Sequence edits to an antibody Fv modelled against a DUF3861 family protein

The target, a DUF3861 family protein from Gammaproteobacteria: MAKHNQYRVIVEQISDDNQAIKALSFEYEDREDLFKTIEAIGDHSEIDKGQAPRLTLALRLLGPMMMAERKHELFKDFIPHFKTFMQNLKSKVKSAKPAS

The starting Fv: VH: EVQLVESGGGLVQPGGSLRLSCAASGFDFSFYTMNWVRQAPGKGLEWVGEIRTRLHNYTTHYAESVKGRFTISRDDSKNSLYLQMNSLKTEDTAVYYCARRNLTVYENGKKKSDENPWGQGTTVTVSS VL: DIVMTQTPLSLSVTPGQPASISCKSSQSLVYGDGDTFLNWVLQKPGQSPQRLIYEASIRASGVPDRFSGSGSGTDFTLKISRVEAEDVGVYYCMQSLRRPTFGQGTKLEIK

Structure prediction before any mutation:
Amino acid sequence: MAKHNQYRVIVEQISDDNQAIKALSFEYEDREDLFKTIEAIGDHSEIDKGQAPRLTLALRLLGPMMMAERKHELFKDFIPHFKTFMQNLKSKVKSAKPAS
Amino acid sequence: EVQLVESGGGLVQPGGSLRLSCAASGFDFSFYTMNWVRQAPGKGLEWVGEIRTRLHNYTTHYAESVKGRFTISRDDSKNSLYLQMNSLKTEDTAVYYCARRNLTVYENGKKKSDENPWGQGTTVTVSS
Amino acid sequence: DIVMTQTPLSLSVTPGQPASISCKSSQSLVYGDGDTFLNWVLQKPGQSPQRLIYEASIRASGVPDRFSGSGSGTDFTLKISRVEAEDVGVYYCMQSLRRPTFGQGTKLEIK
Repeated sequence: MAKHNQYRVIVEQISDDNQAIKALSFEYEDREDLFKTIEAIGDHSEIDKGQAPRLTLALRLLGPMMMAERKHELFKDFIPHFKTFMQNLKSKVKSAKPAS
Repeated sequence: EVQLVESGGGLVQPGGSLRLSCAASGFDFSFYTMNWVRQAPGKGLEWVGEIRTRLHNYTTHYAESVKGRFTISRDDSKNSLYLQMNSLKTEDTAVYYCARRNLTVYENGKKKSDENPWGQGTTVTVSS
Repeated sequence: DIVMTQTPLSLSVTPGQPASISCKSSQSLVYGDGDTFLNWVLQKPGQSPQRLIYEASIRASGVPDRFSGSGSGTDFTLKISRVEAEDVGVYYCMQSLRRPTFGQGTKLEIK
């Protein structure tokens, strides 16, 4: 049974003729299924579906990293606001799903 | 360290064929567009063509002087780049270099320092 | 394709004196407000090309500090503050913004 998903993120800066001119590569683990979360946010959050991948990836990268460094002065005052945002987002997704 | 080693050069008659290989080591070959560049005797450097990465569906592009006659391929599992040259002409006589595209890569928070992205070259002579 | 034009095509220099090579591109090599995709390559006699300068001004590993690159947009310069005997060869500018293209080369010789 897989406990963590392994992801690789590759970001390319591209030129006008679609050539890669810079690249960023890193790997991360997450207990959450990124692609399933993208679908849920895209389908149920009322946020534009085209933006769901950007938003979801940003939240999954940022959230766990901030919590691991929660005492850092940049994060400690922000974390309560981030938690409120996440609670509101989850509530929107949950309220839109059909009851079984 | 980055190393690119070309092989397969030789003497061939006009109309003949030759296959060049380039063995890569010291970097993640699969992340880079690879190029062939040649230099005719006494002349400057001339781009021959490129093959892009798996992310870009291994798309190839060629200089007009070789289009239709040369084919670039790669095998990422073997860290190898290839140039198949068909219908060779005397003007194809050159030293052929394997070259990694200049690309700044940030891997796991570190900017990768580039070493010399050029191989040592292999000589192709097309002569009667 | 981006055309790269070098001047001069040949340069004869007394050892210890400075040298300067100009390169002009047909299009800007600065993408957005970011990096400059101009490289300088040296090919010493009987050797393969080797990278000298990248991002217009950054020396590659092992390149002496007498070599410096400058410029932005379409106009670039390579300078050698004090030419030494081992600096002989052909210098090429090359752009990496798009499909690589090269200047014609500048042959540096010692007087």

The site ran from Ile10 to Glu27 of the target and comprised two strands joined by a loop, Ser15 to Ala20. In the starting model, CDR-H3 lay along the second strand, CDR-H2 met Glu12 and Gln19, and the light chain gathered around Ile21. Binder residues are prefixed H: (heavy) or L: (light), target residues have no prefix, and numbering is sequential along each chain. All structures and outcomes were computed, and binding was never measured. Each step was compared with the parent sequence, the best design up to that point.

Step 1 changed H:Arg101 to Asn. The arginine had rested against Gln19 and hydrogen-bonded to the Ala20 backbone. Predicted affinity decreased. The variant could not be placed reliably on the target, but asparagine was probably too short to reach the loop as arginine did.

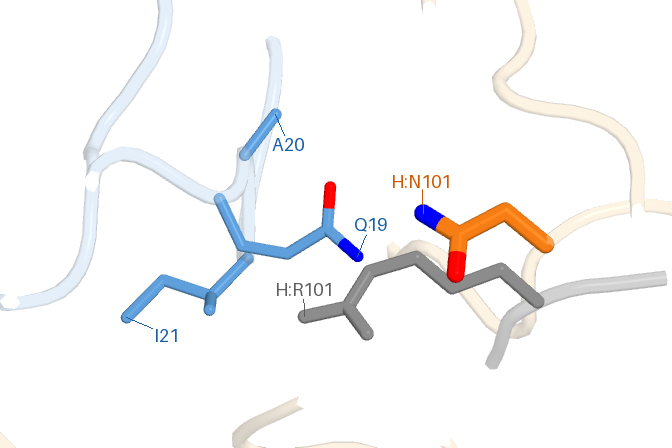
H:Arg101 to Asn beside Gln19, Ala20 and Ile21, with the old side chain gray, the new one orange and target residues blue. These views use one predicted model apiece and draw its polar contacts as dashes; the text counts only contacts that most of the models share.

Step 2 combined H:Arg101 to Leu, L:Tyr31 to Met and L:Ser96 to Thr. The tyrosine had touched Ile14, Ser15 and Ile21 and hydrogen-bonded to the Ile14 backbone, while the serine grazed Ile21. Computed binding went down, and the pose was uncertain. Losing either the arginine's polar tip or the tyrosine ring could have been responsible.

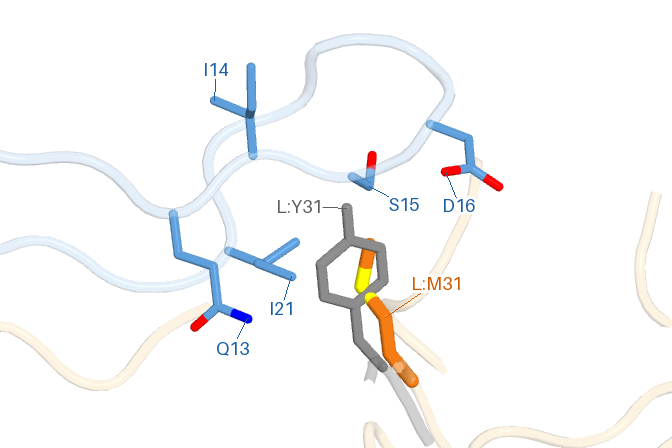
L:Tyr31 to Met near Ile14, Ser15 and Ile21.

Step 3 changed H:Glu107 to Ile and H:Asp114 to Asn in CDR-H3. The glutamate had brushed Ser25, and the aspartate had no lasting contact. Predicted binding was improved, and both edits entered the parent sequence. Neither position gained a contact, although H:Thr104 added a backbone hydrogen bond with Ile21 and H:Phe31 left Ile10. Shedding negative charge may have suited a site bearing Glu12, Asp16, Asp17 and Glu27.

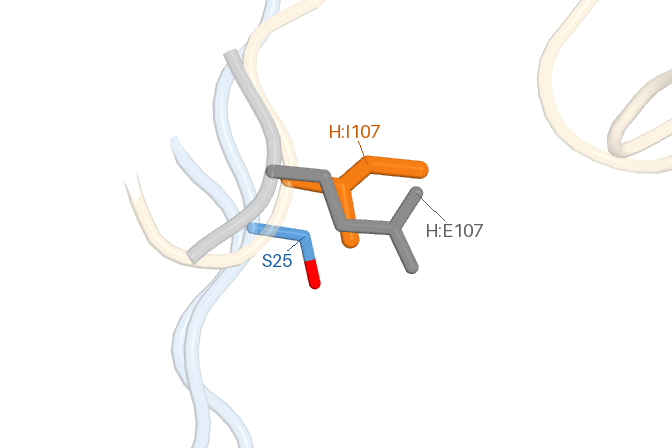
H:Glu107 to Ile next to Ser25.

Step 4 changed H:Arg52 to Gln, H:Arg101 to Ser and L:Tyr31 to Ser. Both arginines had lain against Gln19, with H:Arg52 also bonding to the Asp17 backbone, and the tyrosine had covered Ser15 and Ile21. The set was computed to be unfavorable. The shorter replacements made only marginal contact or none, suggesting that reach mattered here. L:Asp33 gained a salt bridge with Lys22, but L:Arg98 lost one with Asp16.

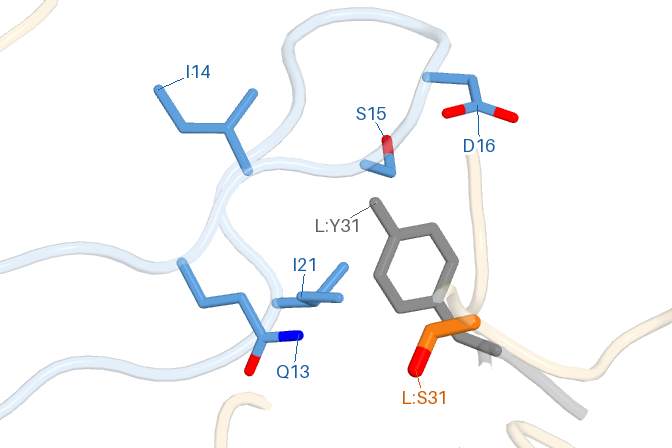
L:Tyr31 to Ser with Ile14, Ser15 and Ile21.

Step 5 introduced H:Arg52 to Tyr, H:Arg101 to His and L:Arg98 to Trp. These arginines had together engaged Asp16, Asp17 and Gln19. Predicted affinity decreased sharply, and no dependable pose emerged. Bulky, largely neutral rings were probably poor substitutes for flexible cations around this acidic loop.

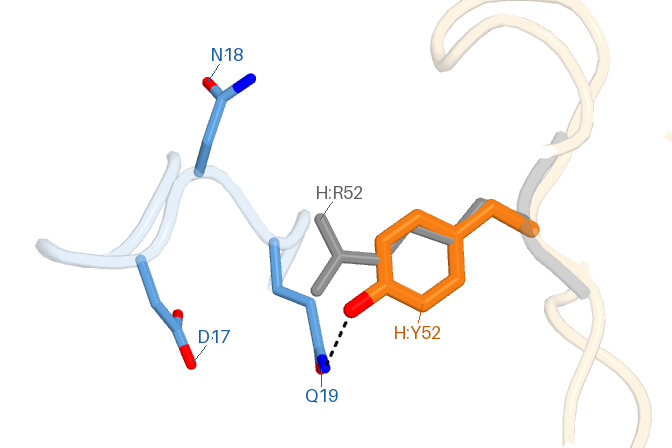
H:Arg52 to Tyr beside Asp17, Asn18 and Gln19.

Step 6 changed H:Thr33 to Ser, H:Val105 to Trp and H:Asn108 to Ile. The threonine had hydrogen-bonded to Gln19, the valine had skimmed Ala23, and the asparagine had paired with Ser25 through its backbone. The variant was expected to be a weaker binder. Its contacts were unresolved, though tryptophan may have crowded the strand pairing.

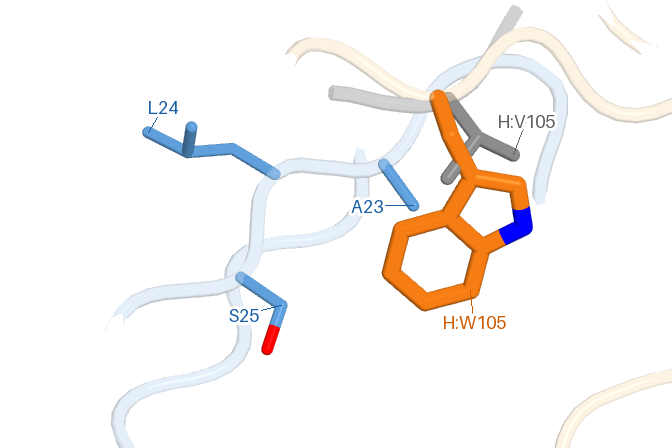
H:Val105 to Trp alongside Ala23, Leu24 and Ser25.

Step 7 combined H:Phe31 to Gln, H:Glu50 to Arg and H:Ile107 to Leu. The glutamate had hydrogen-bonded to Gln19, while the phenylalanine and, faintly, the isoleucine touched Ser25. Computed binding went down steeply, leaving no trustworthy pose. One plausible cause was the charge reversal, which put a long cation where two arginines already converged on Gln19.

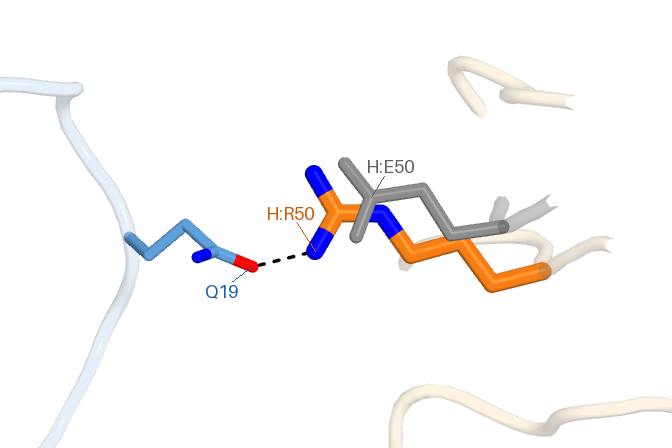
H:Glu50 to Arg next to Gln19.

Step 8 changed H:Thr104 to Lys, H:Tyr106 to Trp and L:Tyr31 to Phe. The heavy-chain pair had made backbone hydrogen bonds with Ile21, Ala23 and Ser25, the threonine also touching Lys22 and the tyrosine Leu24. L:Tyr31 had bonded to Ile14 and covered Ser15 and Ile21. Predicted affinity increased, and all three edits were carried forward. The backbone pairing persisted, and H:Trp106 spanned both Lys22 and Leu24. L:Phe31 still covered Ser15 and Ile21, without the hydrogen bond. The broader indole may have helped, although its effect was not isolated.

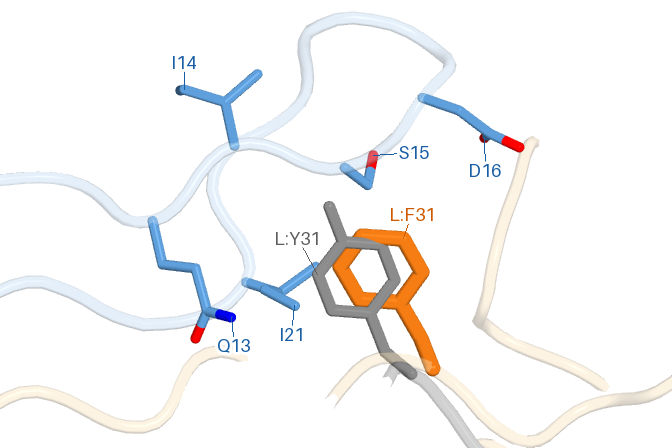
L:Tyr31 to Phe near Ile14, Ser15 and Ile21.

Step 9 introduced H:His56 to Leu, H:Lys104 to Thr and H:Val105 to Ile. The histidine had hydrogen-bonded to Glu12, the lysine had leaned on Lys22, and the valine on Ala23. Predicted binding was essentially unchanged, so the parent sequence was retained. H:Leu56 traded the Glu12 bond for contact with Gln19, H:Thr104 kept only its backbone bonds, and H:Ile105 stayed on Ala23. Gains elsewhere, including a salt bridge from H:Arg101 to Asp17, may have offset the losses.

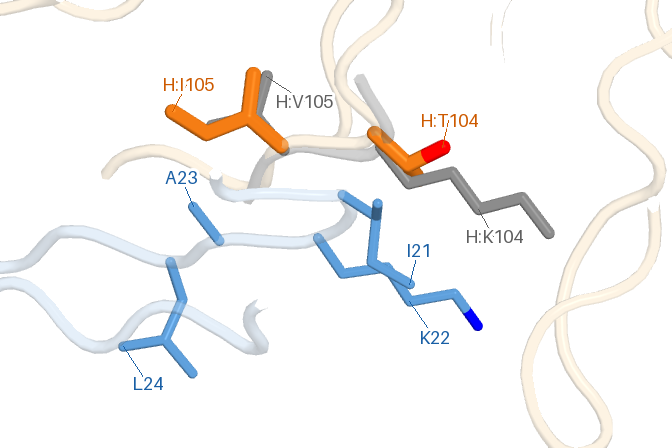
H:Lys104 to Thr and H:Val105 to Ile along Ile21 through Leu24.

Step 10 changed H:His56 to Asn and L:Phe31 to Arg, replacing the partner of Glu12 and the ring over Ser15 and Ile21. The pair was computed to be strongly unfavorable. No reliable complex was obtained, but a charged group seemed ill suited to the hydrophobic Ile21, with the positive Lys22 nearby.

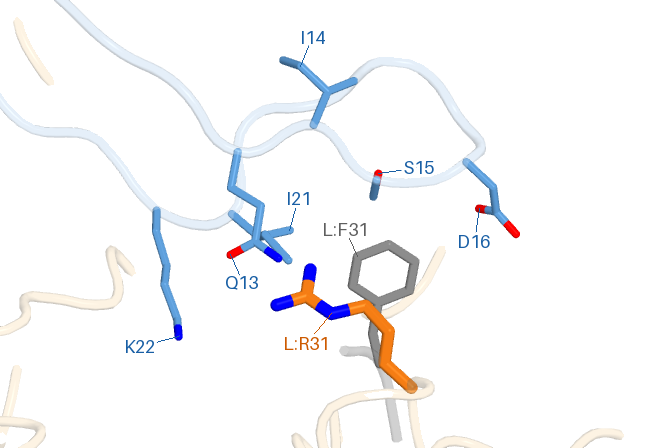
L:Phe31 to Arg, overlaid on the parent's pose, with Ser15, Ile21 and Lys22.

Step 11 changed H:Trp106 to Ala and L:Phe31 to Leu. The first ring had covered Lys22 and Leu24, and the second Ser15 and Ile21. Predicted binding was reduced. Alanine preserved only the backbone bonds, and leucine reached only Ile21. The lost surface apparently outweighed new contacts from L:Asp33 and L:Asp35 to Lys22.

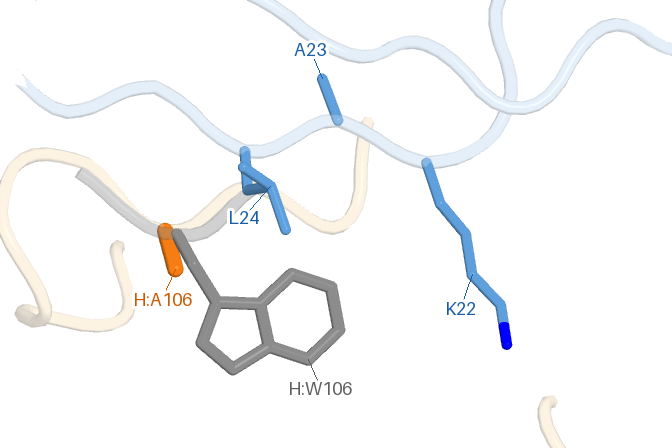
H:Trp106 to Ala beside Lys22, Ala23 and Leu24.

Step 12 replaced the same rings through H:Trp106 to Gln and L:Phe31 to His. Computed binding went down. Histidine maintained contact with Ser15 and Ile21, whereas glutamine held the backbone pairing but gave up Lys22 and Leu24. This again pointed to the value of an aromatic side chain at H:106, though histidine's polarity might also have contributed.

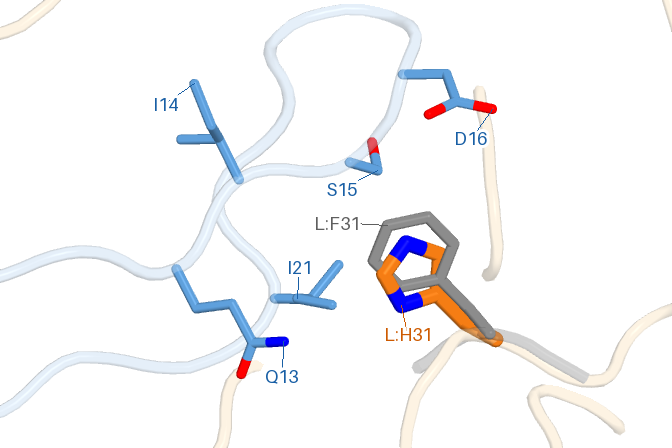
L:Phe31 to His near Ser15 and Ile21.

Step 13 changed H:Val105 to Leu, at a position resting on Ala23. Predicted affinity increased, and the edit joined the parent sequence. Leucine likewise sat on Ala23, while H:His56 picked up a contact with Asn18. The contacts did not clearly explain the gain, but the longer side chain may have fitted better over the small alanine.

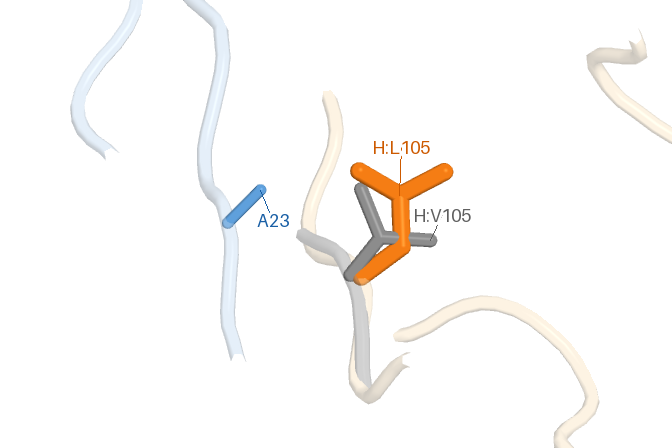
H:Val105 to Leu next to Ala23.

Step 14 combined H:Arg52 to His, H:Arg101 to Asn and H:Asn108 to Tyr. Both arginines had flanked Gln19, and H:Arg52 had also formed a salt bridge with Asp17 and bonded to the Asp17 and Asn18 backbones. H:Asn108 had paired with Ser25. This variant was expected to be a much weaker binder. Tyrosine kept that pairing and reached Phe26 and Glu27, but the other replacements scarcely met the loop, and H:Thr33 and H:Glu50 both released Gln19. Added contact along the strand seemingly could not compensate for a loosened loop.

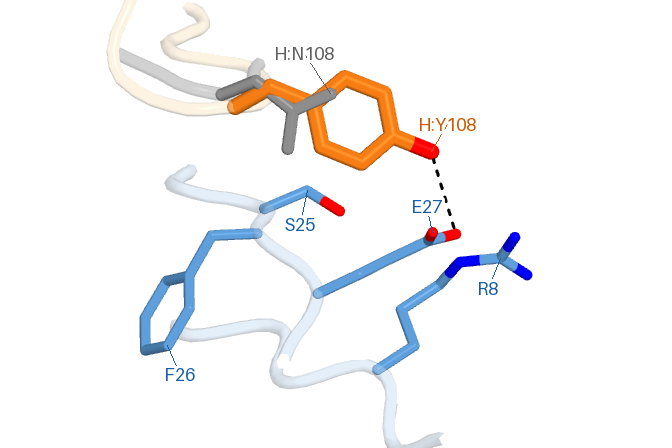
H:Asn108 to Tyr with Arg8, Ser25, Phe26 and Glu27.

Step 15 changed H:Arg101 to Gln and H:Trp106 to Tyr. The arginine had touched Gln19, and the tryptophan Lys22 and Leu24. Predicted binding was reduced. Glutamine bonded to the Ala20 backbone but left Gln19, which also lost its bond to H:Glu50. Tyrosine kept Leu24 and the backbone pairing but missed Lys22. Either edit could have accounted for the decline.

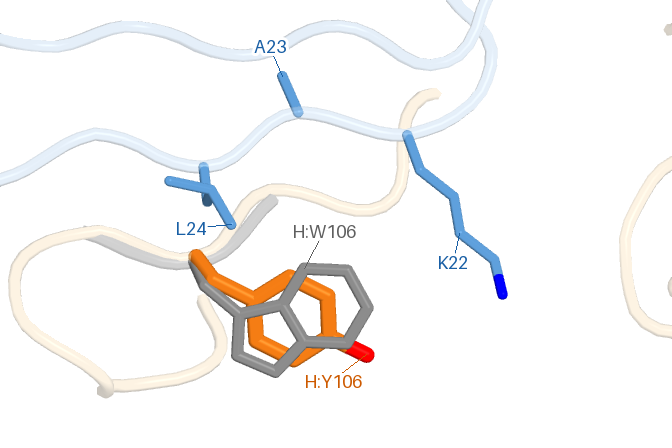
H:Trp106 to Tyr beside Lys22, Ala23 and Leu24.

Step 16 changed H:Arg52 to Lys, where arginine had engaged Asp17, Asn18 and Gln19. Computed binding stayed about level, and the edit was not adopted. Lysine retained only the bond to the Asn18 backbone, H:Glu50 released Gln19 and H:His56 released Asn18, while L:Arg98 gained contact with Asp17. That these losses cost so little suggested that positive charge mattered more here than the exact hydrogen bonds.

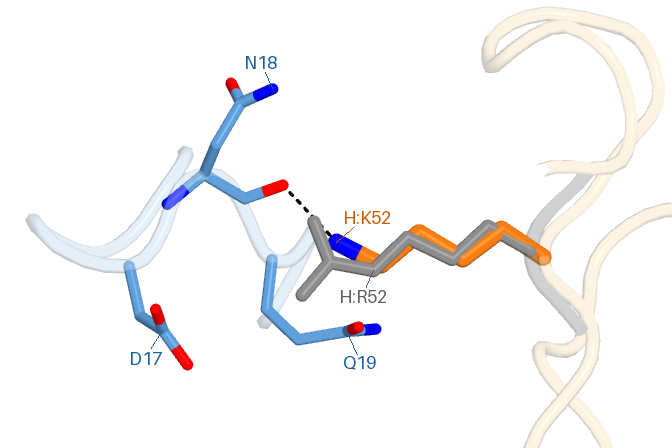
H:Arg52 to Lys near Asp17, Asn18 and Gln19.

The best design came from step 13 and carried H:Thr104 to Lys, H:Val105 to Leu, H:Tyr106 to Trp, H:Glu107 to Ile, H:Asp114 to Asn and L:Tyr31 to Phe. Its predicted binding was greatly improved over the start, and its interface was modelled with moderate confidence.

Its sequence: VH: EVQLVESGGGLVQPGGSLRLSCAASGFDFSFYTMNWVRQAPGKGLEWVGEIRTRLHNYTTHYAESVKGRFTISRDDSKNSLYLQMNSLKTEDTAVYYCARRNLKLWINGKKKSNENPWGQGTTVTVSS VL: DIVMTQTPLSLSVTPGQPASISCKSSQSLVFGDGDTFLNWVLQKPGQSPQRLIYEASIRASGVPDRFSGSGSGTDFTLKISRVEAEDVGVYYCMQSLRRPTFGQGTKLEIK

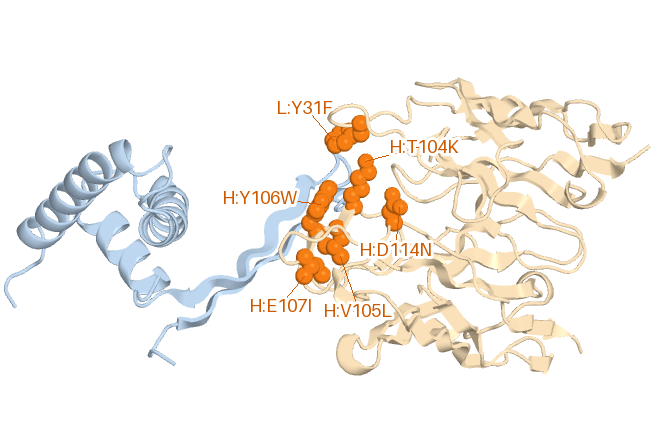
The whole final complex, with the target pale blue, the binder pale orange and side chains that differ from the start as orange spheres.

Overall, the predictions favored a CDR-H3 whose backbone paired with Ile21, Ala23 and Ser25 through H:104, H:106 and H:108. Along this strand they preferred leucine over valine at H:105, a large aromatic at H:106 across Lys22 and Leu24, and, as a pair, neutral residues at H:107 and H:114. Ile21 was best served by a nonpolar ring at L:31, alongside L:Phe37 and H:Leu103. The target loop called for long cations, with arginine or lysine at H:52 and arginine at H:101 and L:98, while H:Thr33 and H:Glu50 offered hydrogen bonds to Gln19. The predictions argued against replacing H:Arg101, removing positive charge around the loop, reversing the charge at H:50, or putting small or polar side chains at H:106 and L:31. Only H:52, H:101 and H:105 were edited alone, so the other preferences were inferred from combined edits or modelled contacts.